The target is a carrier domain-containing protein from Pseudomonadota: MDIPKELSSLLNEVLSLGGRASGFVAETPLLGSIPELDSMAVVTLITAMEERFGIVVDDDDIDGETFATFGSLAAFVQDKLGA

We start from this antibody Fv: VH: EVQLVESGGGLVQPGGSLRLSCAASGFTFSDYAMNWVRQAPGKGLEWVGEIKNKADSYTTHYAESVKGRFTISRDDSKNSLYLQMNSLKTEDTAVYYCARGDGSAGVGRGEYYNFDPWGQGTTVTVSS VL: DIVMTQTPLSLSVTPGQPASISCKSSQSIILLKIFDLLNWVLQKPGQSPQRLIYEASKLSSGVPDRFSGSGSGTDFTLKISRVEAEDVGVYYCMQDYDLYTFGQGTKLEIK

Predicted structure:
Amino acid sequence: MDIPKELSSLLNEVLSLGGRASGFVAETPLLGSIPELDSMAVVTLITAMEERFGIVVDDDDIDGETFATFGSLAAFVQDKLGA
Amino acid sequence: EVQLVESGGGLVQPGGSLRLSCAASGFTFSDYAMNWVRQAPGKGLEWVGEIKNKADSYTTHYAESVKGRFTISRDDSKNSLYLQMNSLKTEDTAVYYCARGDGSAGVGRGEYYNFDPWGQGTTVTVSS
Amino acid sequence: DIVMTQTPLSLSVTPGQPASISCKSSQSIILLKIFDLLNWVLQKPGQSPQRLIYEASKLSSGVPDRFSGSGSGTDFTLKISRVEAEDVGVYYCMQDYDLYTFGQGTKLEIK
Repeated sequence: MDIPKELSSLLNEVLSLGGRASGFVAETPLLGSIPELDSMAVVTLITAMEERFGIVVDDDDIDGETFATFGSLAAFVQDKLGA
Repeated sequence: EVQLVESGGGLVQPGGSLRLSCAASGFTFSDYAMNWVRQAPGKGLEWVGEIKNKADSYTTHYAESVKGRFTISRDDSKNSLYLQMNSLKTEDTAVYYCARGDGSAGVGRGEYYNFDPWGQGTTVTVSS
Repeated sequence: DIVMTQTPLSLSVTPGQPASISCKSSQSIILLKIFDLLNWVLQKPGQSPQRLIYEASKLSSGVPDRFSGSGSGTDFTLKISRVEAEDVGVYYCMQDYDLYTFGQGTKLEIK
């Protein structure tokens, strides 16, 4: 599974970005930089990530650093898959 | 032109029943939870209850003051929200507003709409 | 369950002057250590309520930028940098962290 590609696809779907996430790189800022990523979007995205990647996300695993950049989000997903 | 329009208010005696309606237009009604909020004369706003959308199994929640007496339902094919009020008390006298709630999980969203917008309200008077 | 307490309950302001309204929750209303789930709602005389601010500091569409929200956890503030005549009404804070609870309201008047 190509985590960055799957994550880009998921971001485009959940946030209705119209393909913008296909160009995201590790340093692309997310939280605070993408207005579509509000509280409801984050909750929805977490549910979608659990479903797409087959992972379990506890609230205690999450903070603002998790969603700081595309790279930090991809690393979080990769870490959960390794656990 | 996102709009919510309440109707069905009126004068009713204590112990009576009344059904309120809220007609939605200008947005995809079925994507959103919906809320009822009331305001007694000269008083503040009081949340009454919510109904989730289909993705959240139409789950309902109620304020303690109305549990067991009020029932919220919706008909997505008619873009309509309902409040069935039974065993009415004088303290249920209020203007009743509907308000759009949260969008569903798994549906793409570009904007946060919880409690945005509100309808114009419909007046319920419970008096002998 | 979550009690929202506003101060002051009434506020009289000269046009052009600032106004500040405090809202305190009985418990923390922060989601995922990221989002403060605090809203500000204005009800103008004879009108239905309208949301001004969500997530403590984000302006709803069409709300003038003289309105601002701040705070985190349990303590929140709404500020109007320069009060205008159309700002008259009752301001409510509202949490949407665990169901929904409104504050008592703060009536803003022009003197």

Every structure and every effect on binding here is computed, not measured.

Our first mutant pairs H:V107L with L:F35V, where H: and L: mark the antibody's heavy and light chains, each numbered sequentially, and target residues go unprefixed. H:V107 only grazes V14, while L:F35 rests against L31, D38, S39 and V42. The predicted binding call: greatly weakened. No reliable pose emerges, so we can only suspect that valine is too small to replace the ring. The starting antibody remains our working design.

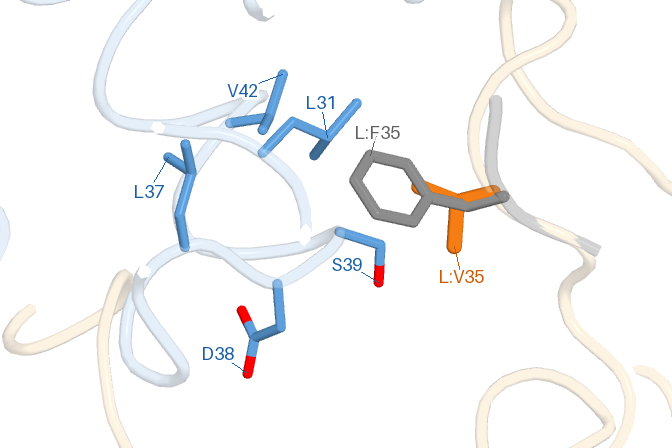
L:F35V is overlaid on the earlier pose near L31, D38, S39 and V42, with the old side chain gray, the new one orange and target residues blue. In every panel, a dashed line is a polar contact in that particular model; the text goes by what most predictions agree on, which may be fewer bonds.

Next comes L:L37M, at a CDR-L1 leucine that just reaches S39. This mutant's affinity is estimated to be higher than the working design's. Methionine settles against S39, and L:K33 gains contact with D63. The longer, more flexible side chain probably closes a small gap. We keep it.

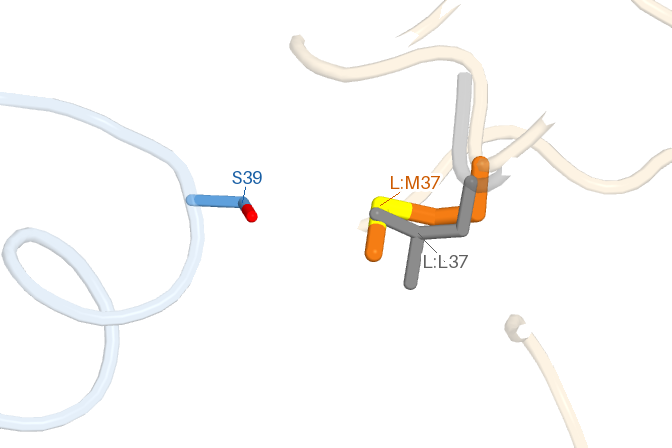
L:L37M is shown beside S39.

Now take H:A105V, H:E111S and L:M37K together. In CDR-H3, the alanine touches T44 and the glutamate has no steady partner; the methionine lies against S39. The trio is predicted to make binding about the same. Valine meets M40 and A41, the serine's backbone hydrogen-bonds to D38, and lysine bonds to S39. Losses may cancel those gains: L:E55 gives up its bond to the S39 backbone, and light-chain contacts with D59 and D63 disappear. The working design stands.

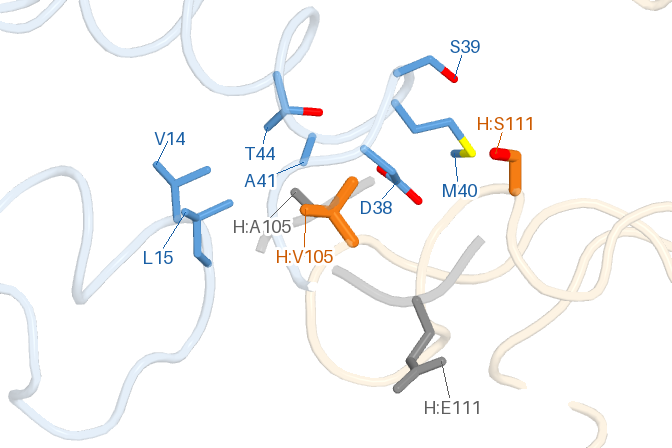
H:A105V and H:E111S appear with D38, M40, A41 and T44.

H:E111S returns, this time with H:D102H and H:G108P. Of the old residues, only the aspartate has a steady contact, with M40. The computed call: improved. Histidine keeps M40, proline reaches S16, and serine sits against D38, bonding to it through its own backbone and also to the backbone of M40. Removing two negative charges may suit this acidic target, and proline may steady the loop, though we cannot divide the credit. All three carry forward.

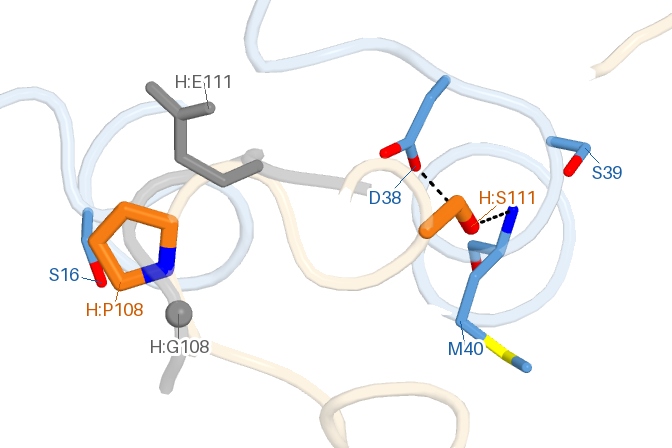
H:E111S and H:G108P are seen near S16, D38 and M40, with the old binder laid onto the new pose.

Consider H:N53Y, H:R109G and L:D36N, where only the arginine touches the target, at P35. Estimated affinity is lower than the working design's. Glycine merely brushes P35 and D38, and contacts with S16, D63 and the S39 backbone go, although L:K33 gains a salt bridge to D60. Glycine may leave the loop too loose.

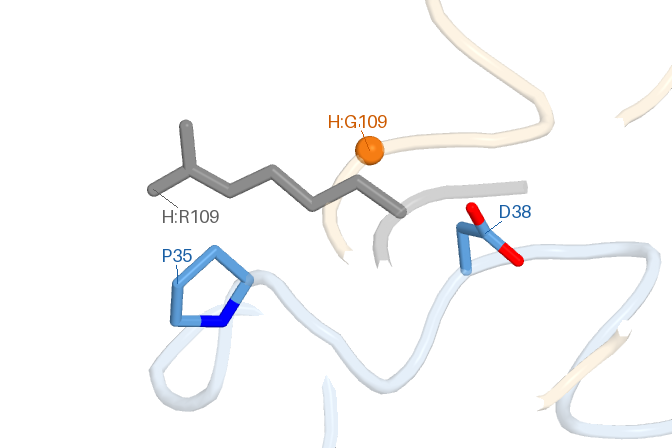
H:R109G is shown with P35 and D38.

What about H:S111N with L:L32I? The serine bonds to D38 and M40, and the leucine lies against I46, D59 and I62. In the model, the pair makes binding weaker. Asparagine keeps the D38 bond and adds one to S39, but touches M40 without bonding. Isoleucine trades I46 and D59 for V42. Either change of shape could be responsible.

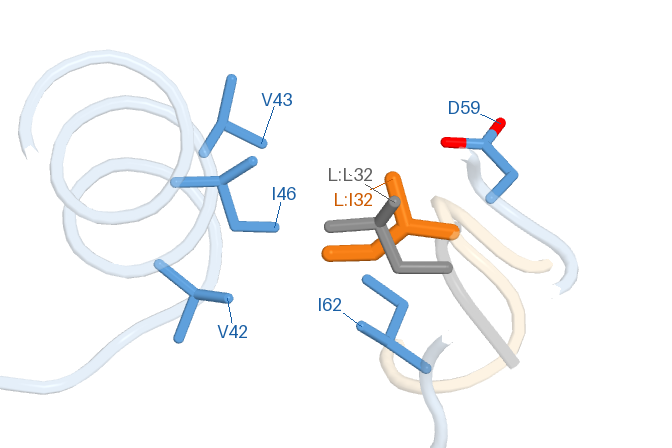
L:L32I appears among V42, I46, D59 and I62.

The next mutant combines L:I30L, L:M37K and L:D96N. Only the methionine has a steady partner, S39. The predicted call: essentially unchanged. Lysine hydrogen-bonds to S39, while CDR-H3 gains contacts at P35 and E36 and loses bonds to S16 and M40. It looks like an even exchange, and we keep none of it.

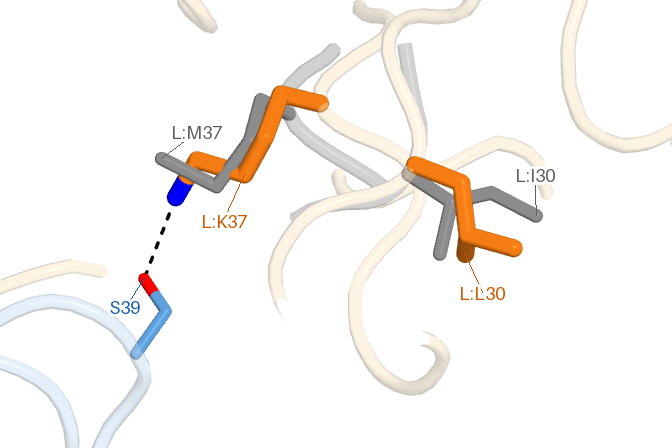
L:M37K and L:I30L are drawn with S39.

Back in CDR-H3, we have H:P108Y, H:R109L and H:Y112K. The proline touches S16, the arginine touches P35, and the tyrosine skims D38. Affinity is estimated to fall below the working design's. The new tyrosine and leucine both meet E36, and lysine still only skims D38. Losing the S16 and P35 contacts, or proline's stiffness, may be the cost.

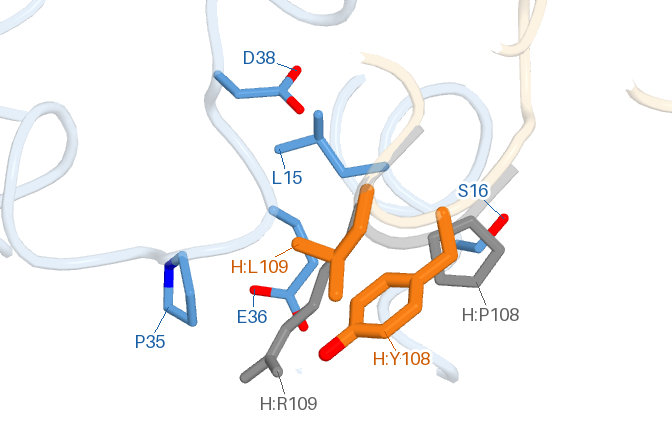
H:P108Y and H:R109L are shown near S16, P35 and E36.

Over in CDR-L1, take L:L31I, L:L32Y and L:F35Y. The first leucine grazes S39 and V43, the second meets I46, D59 and I62, and the phenylalanine covers L31, D38, S39 and V42. These substitutions are expected to make binding much weaker. There is no trustworthy pose to inspect, but two tyrosines may bring more bulk and polarity than this largely nonpolar patch accepts.

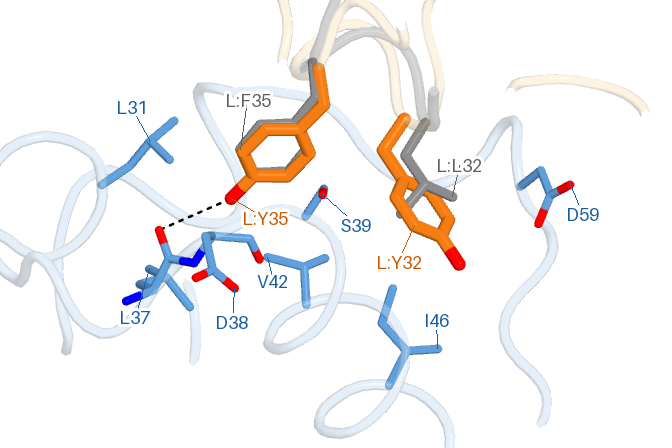
L:L32Y and L:F35Y appear with target L31, V42, I46 and D59.

Now H:N53Y and H:R109G come without the light-chain substitution. Again the asparagine has no steady contact and the arginine rests on P35. The computed call: weakened. Tyrosine finds no partner, glycine only brushes D38, and H:G106 loses its backbone bond to S16. So a drop does not require L:D36N, and losing the arginine is the likelier cause.

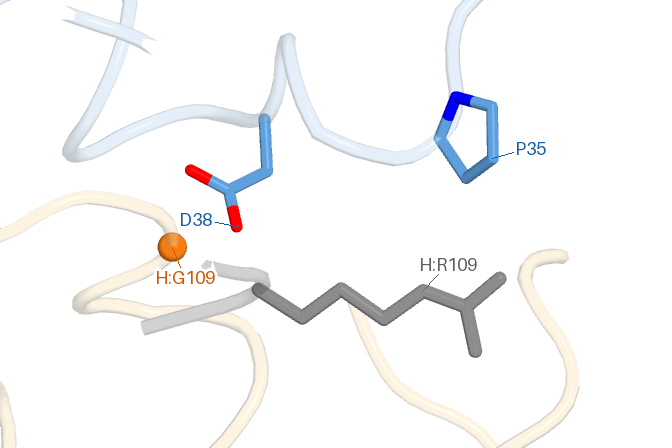
H:R109G is drawn beside P35 and D38.

Next are H:S111L, L:F35S and L:M37L, replacing the serine at D38 and M40, the ring over L31 and V42, and the methionine at S39. Estimated affinity is far below the working design's. H:L111 retains the backbone bond to D38, but both new light-chain residues scarcely reach the target. The space vacated by the ring is a plausible culprit.

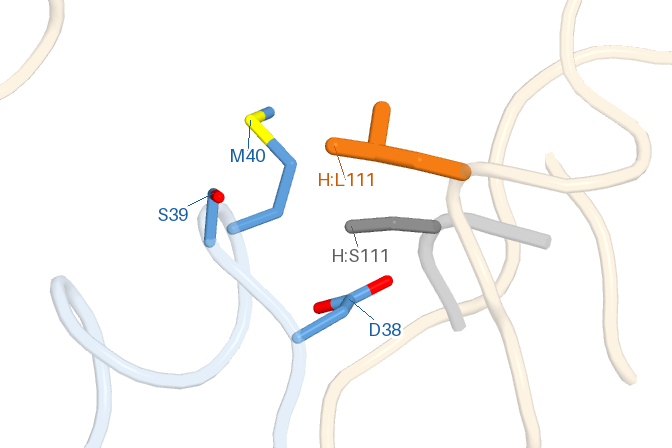
H:S111L is shown with D38, S39 and M40.

We revisit H:A105V and L:M37K, with alanine on T44 and methionine on S39. Together they are predicted to make binding stronger. Valine holds T44 and adds M40 and A41, and lysine bonds to S39. CDR-H3 gains contacts at P35 and E36 while losing bonds to S16 and M40, and L:L31 settles onto V43. Lysine brought no net gain in earlier combinations, so valine's added nonpolar surface may matter, though its benefit seems to depend on its surroundings. Both join the working design.

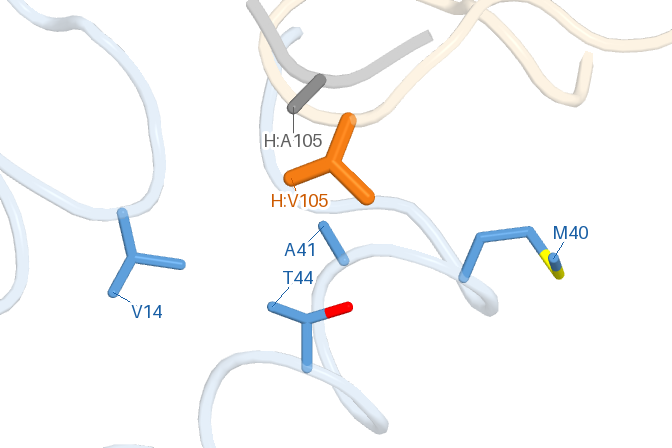
H:A105V is seen near M40, A41 and T44, with the old binder laid onto the new pose.

Here is a single substitution, H:R109F. The arginine now lies against P35 and shares a backbone-to-backbone hydrogen bond with it. The predicted call: about unchanged. Phenylalanine preserves both interactions, suggesting that the charge is dispensable here. We stay with arginine.

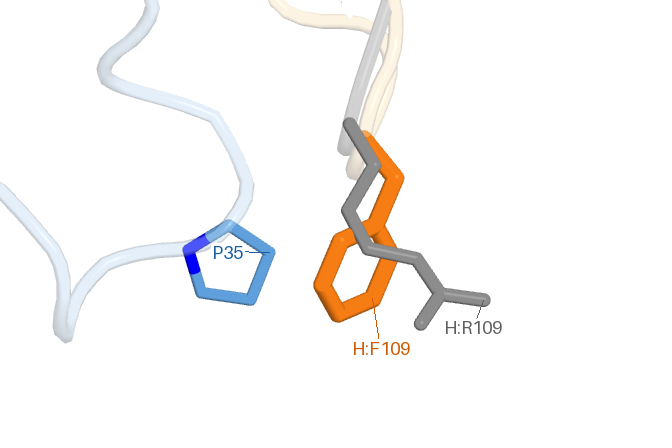
H:R109F appears beside P35.

Then come H:H102D, L:L32F and L:K37L. At this point the histidine grazes M40, the leucine sits on V42, V43 and I46, and the lysine bonds to S39. This mutant's affinity is estimated to be much lower. Phenylalanine adds D59 and I62, and aspartate meets M40, but the lysine's bond is gone and the pose shifts, exchanging CDR-H3 contacts at P35, E36 and A41 for others. Perhaps the larger ring pushes the partners out of register.

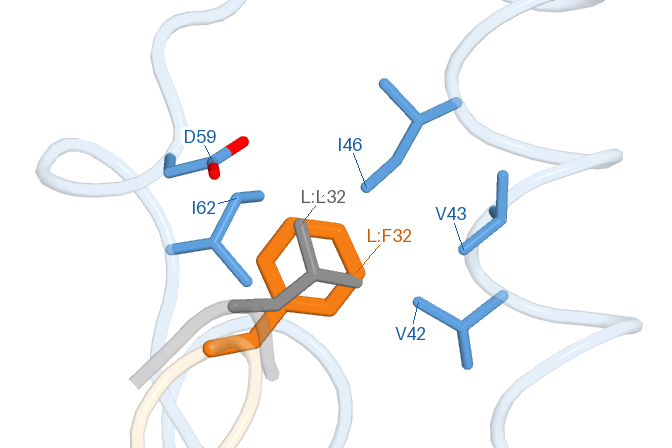
L:L32F is shown among V42, V43, I46, D59 and I62.

L:L31W alone replaces a leucine resting on V43. It makes modelled binding far weaker. Tryptophan touches S39, V42 and V43, but the pose moves, and CDR-H3 loses its A41 contact and its backbone bonds to P35 and D38. Extra contact in one loop apparently comes at the other's expense.

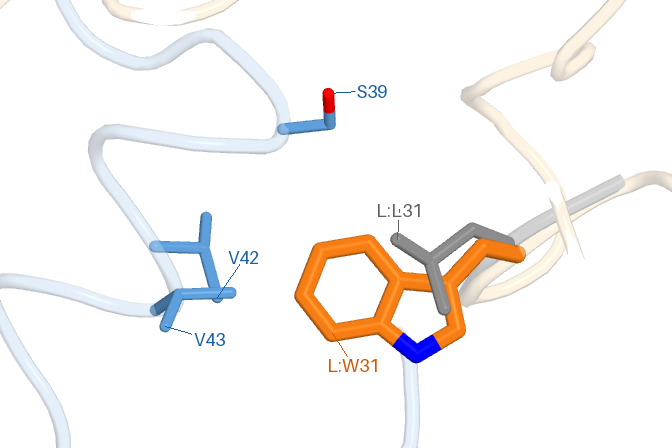
L:L31W is seen near S39, V42 and V43, with the old binder laid onto the new pose.

H:V105I adds one carbon to the valine on M40, A41 and T44. The computed call: weakened relative to the working design. Isoleucine reaches V14 but lets go of T44, and L:I34 loses F67. This spot seems to fit valine's size better.

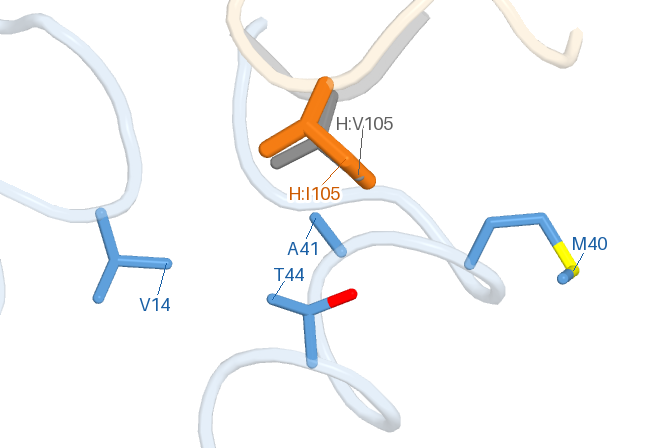
H:V105I appears with V14, M40, A41 and T44.

Now consider H:G106S, L:L32W and L:F35H. The glycine skims L15 and E36, the leucine meets V42, V43 and I46, and the phenylalanine covers L31, S39 and V42. Estimated affinity is far lower than the working design's. Without a dependable pose, contacts cannot tell us why, though crowding by tryptophan and histidine's polarity are both candidates.

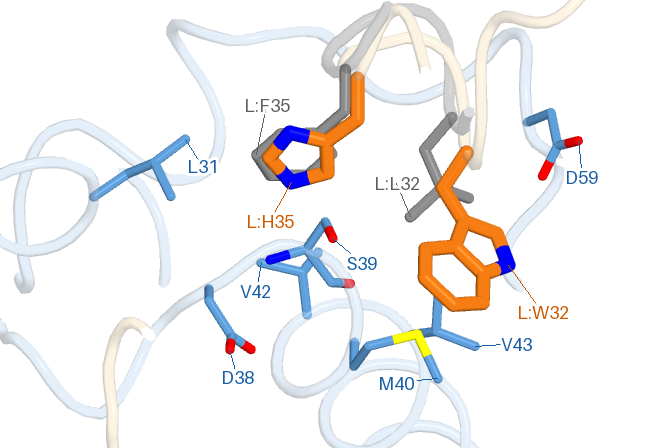
L:L32W and L:F35H are overlaid on the earlier pose near target L31, S39, V42 and V43.

H:G106L with L:F35M changes that same glycine by L15 and E36 and that same ring over L31, S39 and V42. The pair is predicted to make binding much weaker. Again no pose is convincing. Methionine may be a poor stand-in for a flat ring, or the heavy-chain loop may need its glycine.

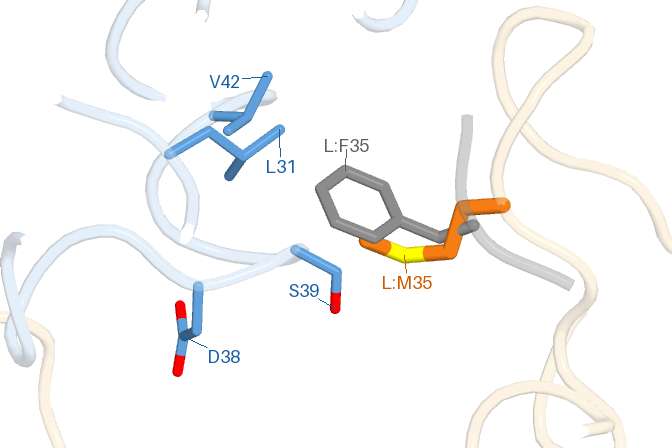
L:F35M is overlaid on the earlier pose near target L31, D38, S39 and V42.

The best design therefore carries H:D102H, H:A105V, H:G108P, H:E111S and L:L37K, the lysine arriving by way of methionine. It is predicted to bind far better than the start, with moderate confidence in the modelled interface.

Here is its sequence: VH: EVQLVESGGGLVQPGGSLRLSCAASGFTFSDYAMNWVRQAPGKGLEWVGEIKNKADSYTTHYAESVKGRFTISRDDSKNSLYLQMNSLKTEDTAVYYCARGHGSVGVPRGSYYNFDPWGQGTTVTVSS VL: DIVMTQTPLSLSVTPGQPASISCKSSQSIILLKIFDKLNWVLQKPGQSPQRLIYEASKLSSGVPDRFSGSGSGTDFTLKISRVEAEDVGVYYCMQDYDLYTFGQGTKLEIK

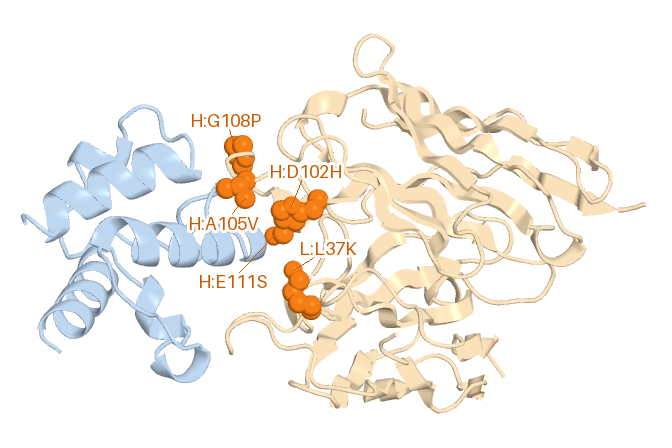
The final complex has the target in pale blue and the binder in pale orange, with side chains that differ from the start as orange spheres.

So what does this target want? In CDR-L1, the predictions favor nonpolar side chains along the helix from S39 to I46: leucines at L:31 and L:32, and phenylalanine at L:35. Around them, L:I34 meets D63 and F67, L:K33 pairs with D60, and L:K37 hydrogen-bonds to S39. In CDR-H3, they favor valine at H:105 against M40, A41 and T44, proline at H:108 by E36, arginine or phenylalanine at H:109 on P35, and a small, uncharged serine at H:111 whose backbone bonds to D38.

They argue against large aromatics at L:31 and L:32, isoleucine at H:105 and glycine at H:109. Every mutant that replaces L:F35 also fares far worse in the model, although each carries other substitutions too. Above all, avoid bulk that wins contacts for one loop while pulling the other out of place.